The binder covers a largely hydrophobic surface where a helix, several loops and the neighbouring strands of the target come together. That target is a HybE-family [NiFe] hydrogenase assembly chaperone from Bradyrhizobium, and the binder is a 65-residue helical miniprotein.

Target sequence: MTGSAPVPAADADAAAWGELLAGSYREIGERAMRDLPIYNEALGVEAVGFRSFNDTIVGIMVTPWFMNVVMPARAAAQATSTLRIRFPAGDIEFTLSEVGHMGRIASCSLFSPMFQFADMAAARATAEAALTELMLPADSEEAVRRREPATSPIDRRNFLRGALTERRG

Starting binder: MFKAILELFKSMFPPEIFDEMKPFLKKKLKEKGLDDDDDVDFEDIMDILKEFFRQKYKKELKKRR

Modelled complex:
Amino acid sequence: MTGSAPVPAADADAAAWGELLAGSYREIGERAMRDLPIYNEALGVEAVGFRSFNDTIVGIMVTPWFMNVVMPARAAAQATSTLRIRFPAGDIEFTLSEVGHMGRIASCSLFSPMFQFADMAAARATAEAALTELMLPADSEEAVRRREPATSPIDRRNFLRGALTERRG
Amino acid sequence: MFKAILELFKSMFPPEIFDEMKPFLKKKLKEKGLDDDDDVDFEDIMDILKEFFRQKYKKELKKRR
Repeated sequence: MTGSAPVPAADADAAAWGELLAGSYREIGERAMRDLPIYNEALGVEAVGFRSFNDTIVGIMVTPWFMNVVMPARAAAQATSTLRIRFPAGDIEFTLSEVGHMGRIASCSLFSPMFQFADMAAARATAEAALTELMLPADSEEAVRRREPATSPIDRRNFLRGALTERRG
Repeated sequence: MFKAILELFKSMFPPEIFDEMKPFLKKKLKEKGLDDDDDVDFEDIMDILKEFFRQKYKKELKKRR
């Protein structure tokens, strides 16, 4: 069991969970969010990079009105409204909430609203870059290089830094 | 219905946006005489939220023309 981990199966489960969550947000988009002025018509809903992480799932949900890091919330979180999760890049505080039939979800905002994204390709590339930064230890040489200004094609200048310090107060 | 929509918005937006949105929504519902009534319907809430986001992102929406 532990000696022969089913890595492809765990990642397939994470991808499947991401697709189910994406379906829930598509319905929310059609029933509610499409009528708001912040809805970016050039975008759709896409689950990006959902994978196994520390015996749970993490990925980025891209929608016409937000881009969030998302995780399923374990049942033990019934009384709390926030949850702090350690990533290689640092600690991130998540908000807990109910999302339709998916139950409790942990979410951390990266972008809200999504005005700067001209199409899904741009949004997806940013989500993939955010996942890469999230999984990169803060003291690695590559992490230091990525924090240098104006050398990244994304030109977001450590946009994850805001998320990592969201709750510093 | 009302609480469910607030819970959903709490998860989709950062706290600073939600903390501005909630009082705005309550104020606008009160102006319509709906603050003591459980009959607040979905369309009333969404109309107020349209106004909130239109005001908050006025500059960004102007640039998107």

All structures and outcomes here are computer predictions, with binding judged by a model's score for the interface and never measured. Every change is made in the binder, and each mutant is compared with the reference, the best design so far.

## Positions 11 and 57

What happens with S11Q+Y57L? Predicted binding is far weaker. In the reference, S11 in helix 1 hydrogen-bonds to target N68 and S97, while Y57 in helix 3 lies against target I38, P113 and F115. The model cannot place the mutant reliably, so either the longer glutamine or the missing aromatic ring could be responsible.

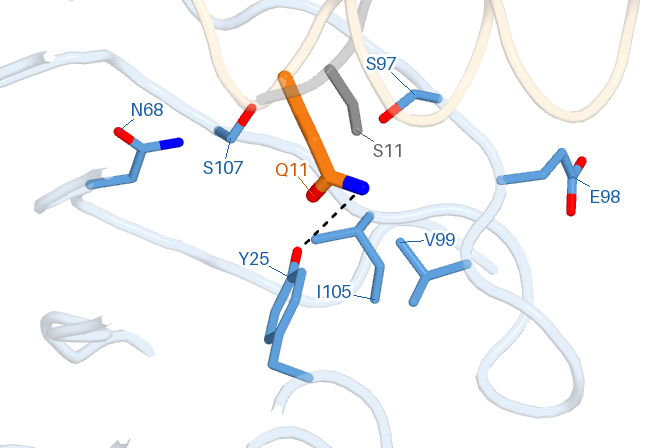
S11Q near target N68 and S97, with the old side chain gray, the new one orange and target residues blue. The close-ups each come from a single predicted structure, whose polar contacts are dashed; the description keeps to bonds found in a majority of the models.

## Position 60

Does shortening an acidic side chain, E60D, matter? The score hardly moves. Both residues reach target F115 from helix 3, suggesting that the length is not critical, although binder S11 loses its hydrogen bond to target S97.

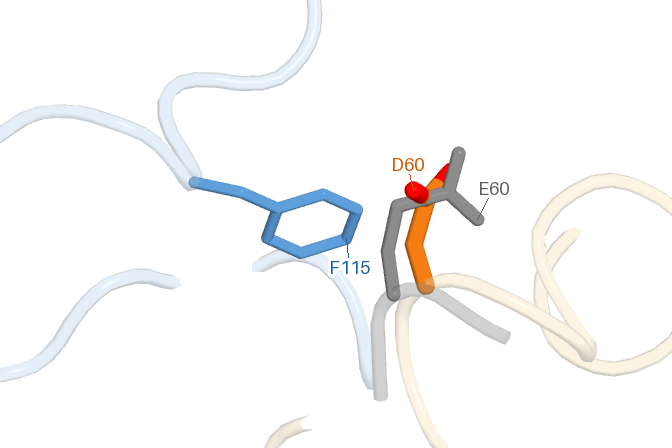
E60D beside target F115.

## Position 12

How does M12Q fare? It is predicted to bind better and becomes the reference. In helix 1, methionine sits among target Y25, M33, W65 and F66. Glutamine gives up F66, reaches I28 and hydrogen-bonds to W65. A neutral amide of similar length may suit the site by filling it while offering a polar partner, though some nearby contacts, including binder S11's bond to target N68, disappear.

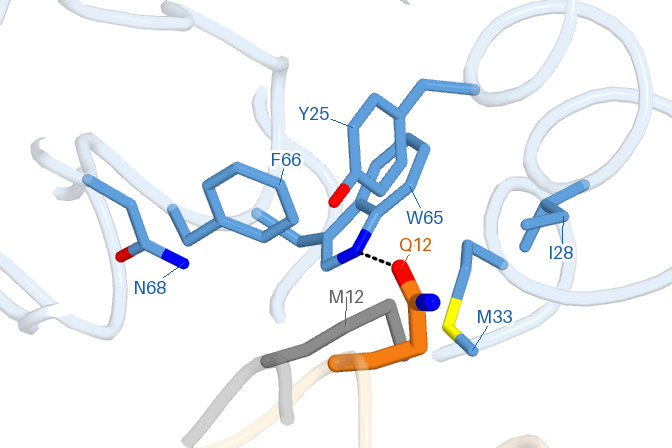
M12Q among target Y25, I28, M33, W65 and F66.

## Position 61

Can an isomer stand in for leucine, as in L61I? The calculation disfavors it. L61 in helix 3 touches target P37 and F115, but isoleucine keeps only P37, perhaps because branching nearer the backbone alters its reach. Contacts also shift around helix 1, where binder Q12 loses target I28 and M33.

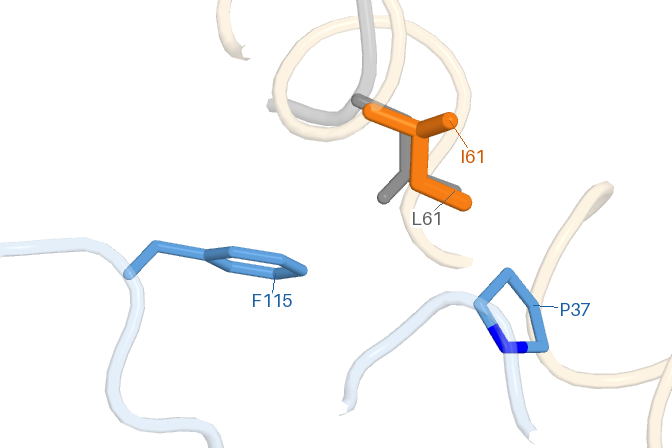
L61I with target P37 and F115.

## Positions 7 and 14

What about E7D+P14N? This mutant is expected to be a weaker binder. Position 7 in helix 1 only grazes target E98 with either acid. P14, in the following loop, rests against target S109 and S112, which asparagine scarcely reaches. Losing proline's rigid ring is a plausible cause, but the changes are not separated.

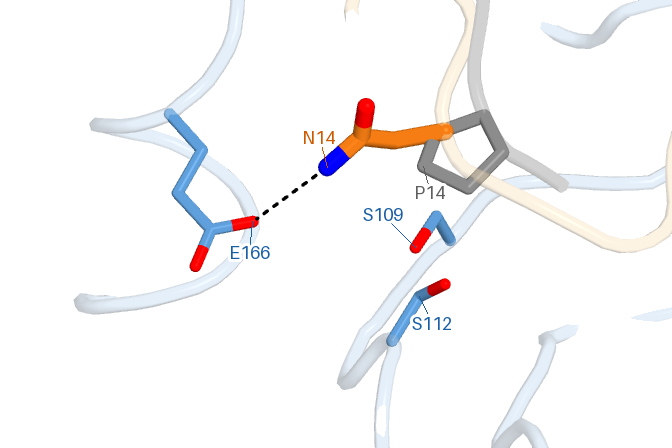
P14N near target S109 and S112.

## Lysine at 12

What does a positive charge do in Q12K? Predicted binding becomes much weaker. Lysine retains target I28 but loses Y25, M33 and W65, hydrogen bond included. The likely trouble is the cost of putting a charge among aromatic and other nonpolar side chains.

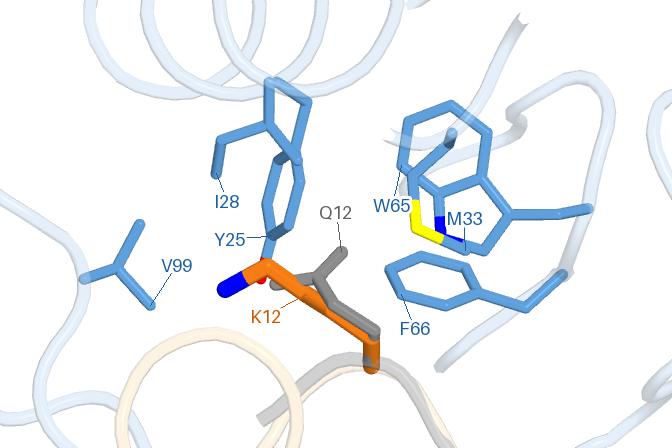
Q12K among target Y25, I28, M33 and W65.

## Position 54

And removing a charge, with R54M? The calculation has no real preference. Either side chain leans on target P37 from helix 3, so the contact probably relies on arginine's hydrocarbon stem. Binder R64 loses target F115 without evident cost.

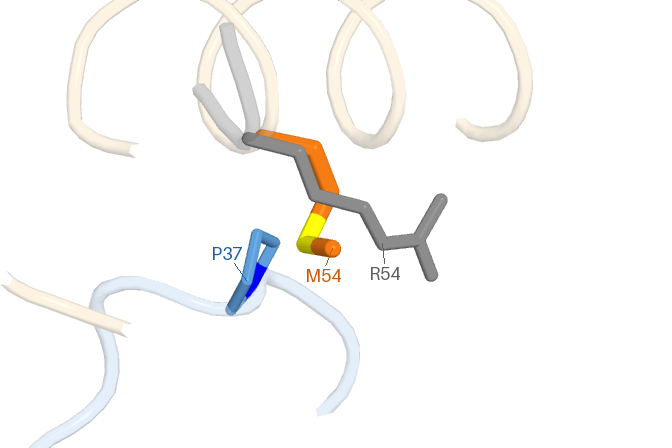
R54M beside target P37.

## Leucine at 11

Where does S11L leave us? Predicted binding is about the same. In the current reference, serine only brushes the target's strands. Leucine meets target T95, S97, I105 and S107, and a backbone hydrogen bond to N68 returns. Meanwhile binder Q12 loses packing against target I28 and W65, which may cancel the gain.

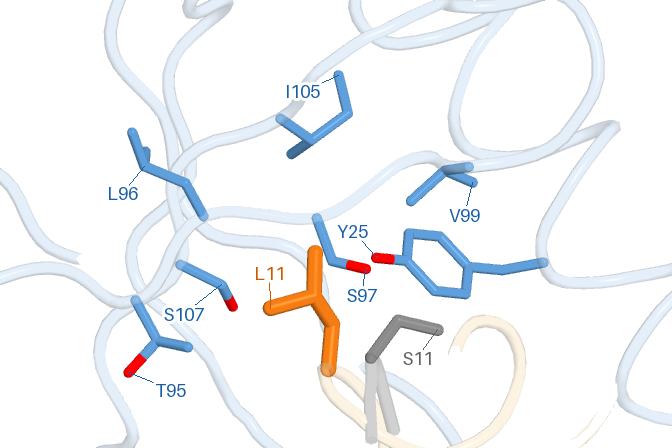
S11L near target T95, S97, I105 and S107.

## Positions 46 and 57

How do the helix 3 changes M46L+Y57W compare? They score level with the reference, which therefore stays. Position 46 keeps target L36 and trades A32 for D35. Tryptophan covers target I38, P113 and F115 just as tyrosine does, suggesting that either flat ring suits this patch.

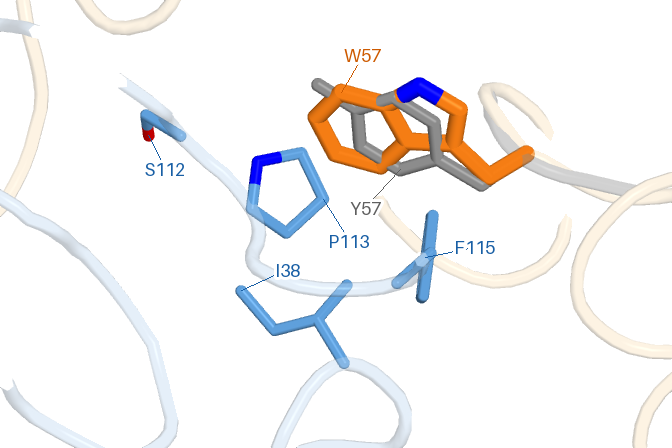
Y57W against target I38, P113 and F115.

## Positions 7 and 12

What comes of E7T+Q12I? The mutant is predicted to bind about as well as the reference. Threonine drops the faint contact with target E98. Isoleucine holds target I28 and M33 but loses Y25 and W65. In this combination, then, the hydrogen bond to W65 appears dispensable.

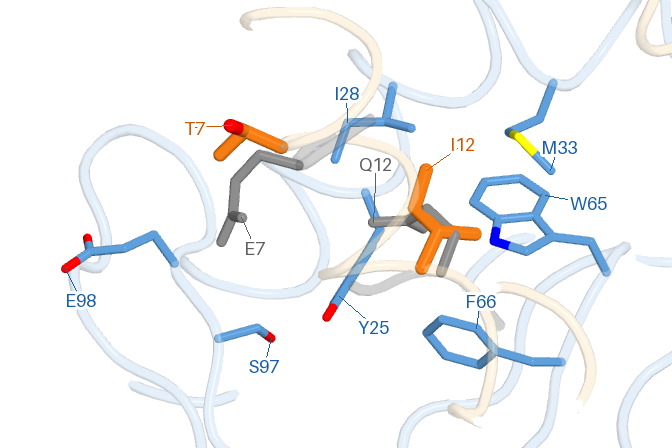
Q12I and E7T with target I28, M33, W65 and E98.

## Positions 12 and 46

What if we take Q12L+M46L? Predicted binding is essentially unchanged. L12 meets target Y25, I28, M33 and W65, as glutamine does, but without the hydrogen bond. L46 keeps target A32 and loses L36. Position 12 seems to accept varied uncharged residues, so hydrogen bonding alone may not explain glutamine's advantage over methionine.

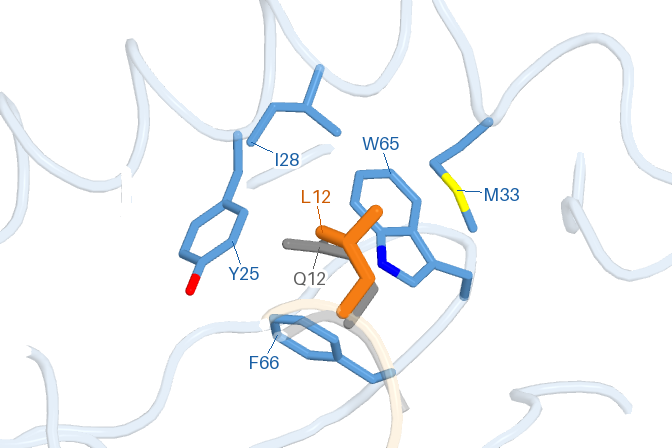
Q12L among target Y25, I28, M33 and W65.

## Positions 49 and 53

How does helix 3 respond to L49I+F53K? The result is far inferior by the score. In the reference, L49 just skims target L36, whereas F53 spans target L36, P37 and I38. No dependable binding arrangement emerges for the mutant. Replacing that ring with a charge is the likelier cause, though neither change is tested alone.

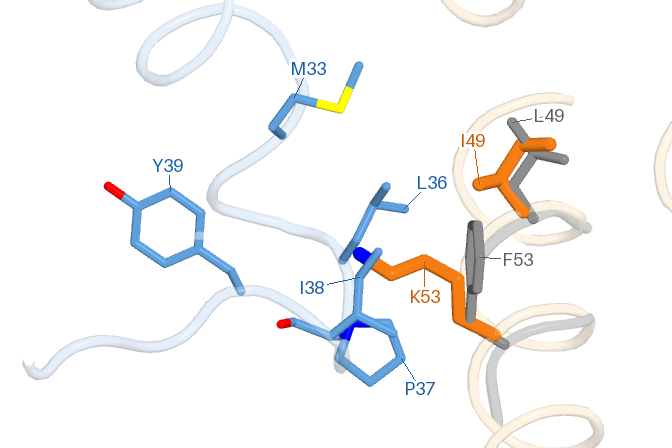
F53K and L49I, laid onto the reference's pose, near target L36, P37 and I38.

## Position 9

What does a larger ring do in F9W? It is neither favored nor disfavored by the calculation. From helix 1, phenylalanine touches target M33, and tryptophan extends to A32 and L36 too. There is apparently room, but broader contact need not improve a design.

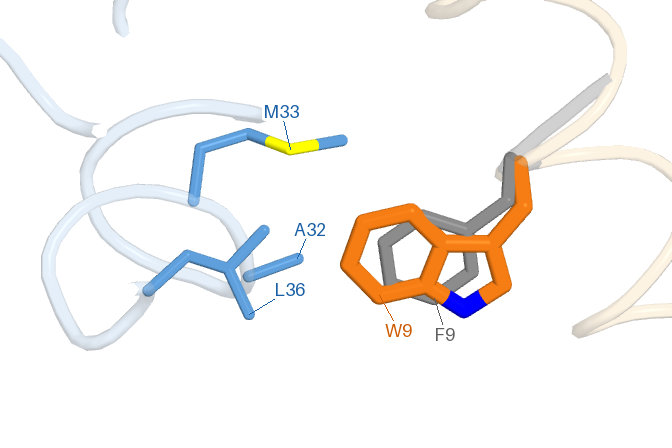
F9W beside target A32, M33 and L36.

## Positions 7 and 44

What follows from replacing acidic residues in E7K+D44L? Predicted binding is stronger, and both changes enter the reference. Lysine settles against target E98, which glutamate only grazed, plausibly helped by their opposite charges. Position 44 in helix 3 has no lasting target contact before or after, so any effect is presumably indirect. Binder L8, F9 and F13 also gain target M33, L36 and W65, respectively. Neither change can take the credit alone.

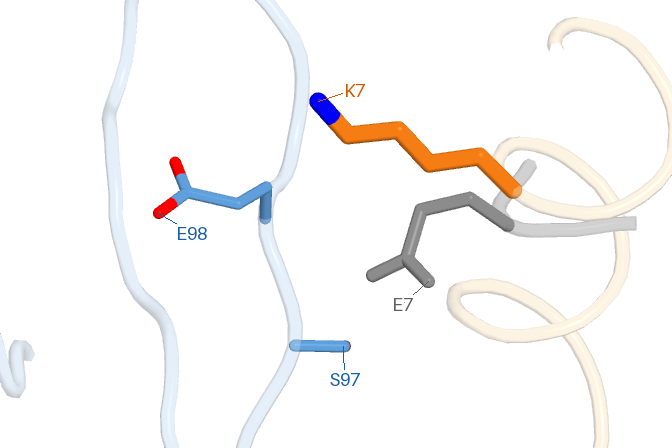
E7K near target S97 and E98.

## Arginine at 12

How does Q12R turn out? It is expected to be a much weaker binder. Arginine keeps target I28 and M33, loses Y25 and W65, and brings its positive charge close to target R31. Binder K7 and L8 lose contacts too. As with lysine, charge seems ill suited here, and repulsion may add to the cost.

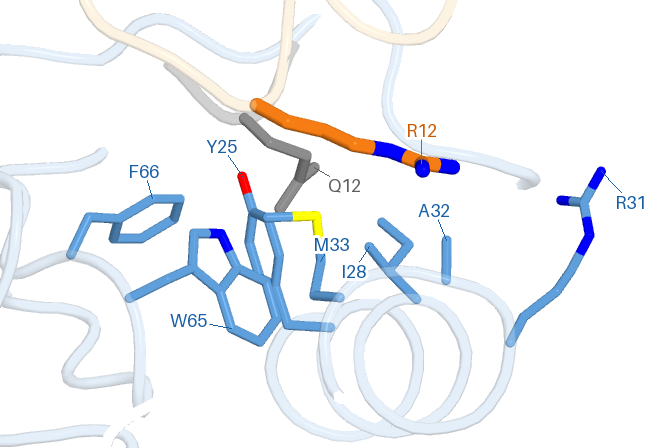
Q12R near target I28, R31, M33 and W65.

## Position 13

What does F13L do? The score stays roughly where it was. F13, in the loop after helix 1, contacts target M33, L36, I38 and W65, while leucine merely brushes I38. Binder P15 gains target T95, but the contacts do not really explain why the loss costs so little.

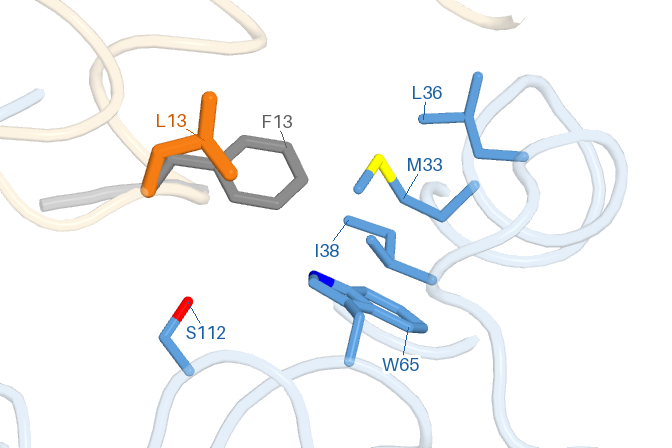
F13L with target M33, L36, I38 and W65.

## What the target wants

The best design carries E7K+M12Q+D44L. It is predicted to bind better than the start, and its interface is modelled with confidence.

Final binder: MFKAILKLFKSQFPPEIFDEMKPFLKKKLKEKGLDDDDDVDFELIMDILKEFFRQKYKKELKKRR

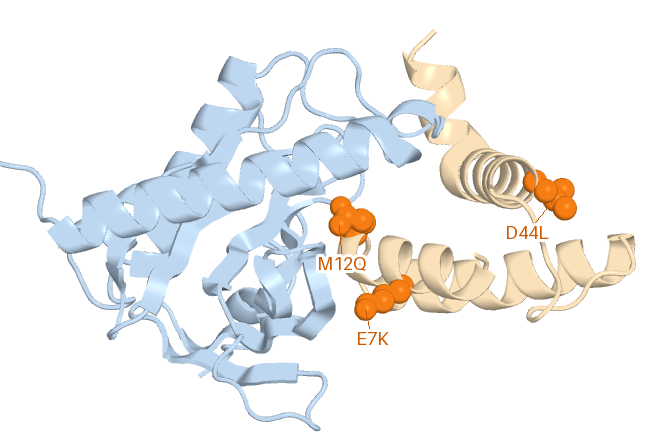
The whole final complex, with the target pale blue, the binder pale orange and the changed side chains as orange spheres.

The predictions favor an uncharged residue at binder position 12, facing target Y25, I28, M33 and W65. Glutamine outdoes methionine, and leucine or isoleucine keeps pace with it in paired changes. Around it, binder L8, F9 and F13 supply hydrophobic cover for target I28, M33 and L36, with some freedom of size at 9 and 13. Binder P14 is worth retaining against target S109 and S112, and K7 opposite target E98 is favored together with L44.

Along binder helix 3, the calculations support F53 over target L36, P37 and I38, an aromatic ring at 57 over target I38, P113 and F115, and leucine at 61 reaching target P37 and F115. Binder positions 46, 54 and 60 tolerate the alternatives tried.

Above all, the predictions argue against positive charge at position 12 and against the paired changes that remove the rings at 53 or 57. Isoleucine at 61 and E7D+P14N are also disfavored.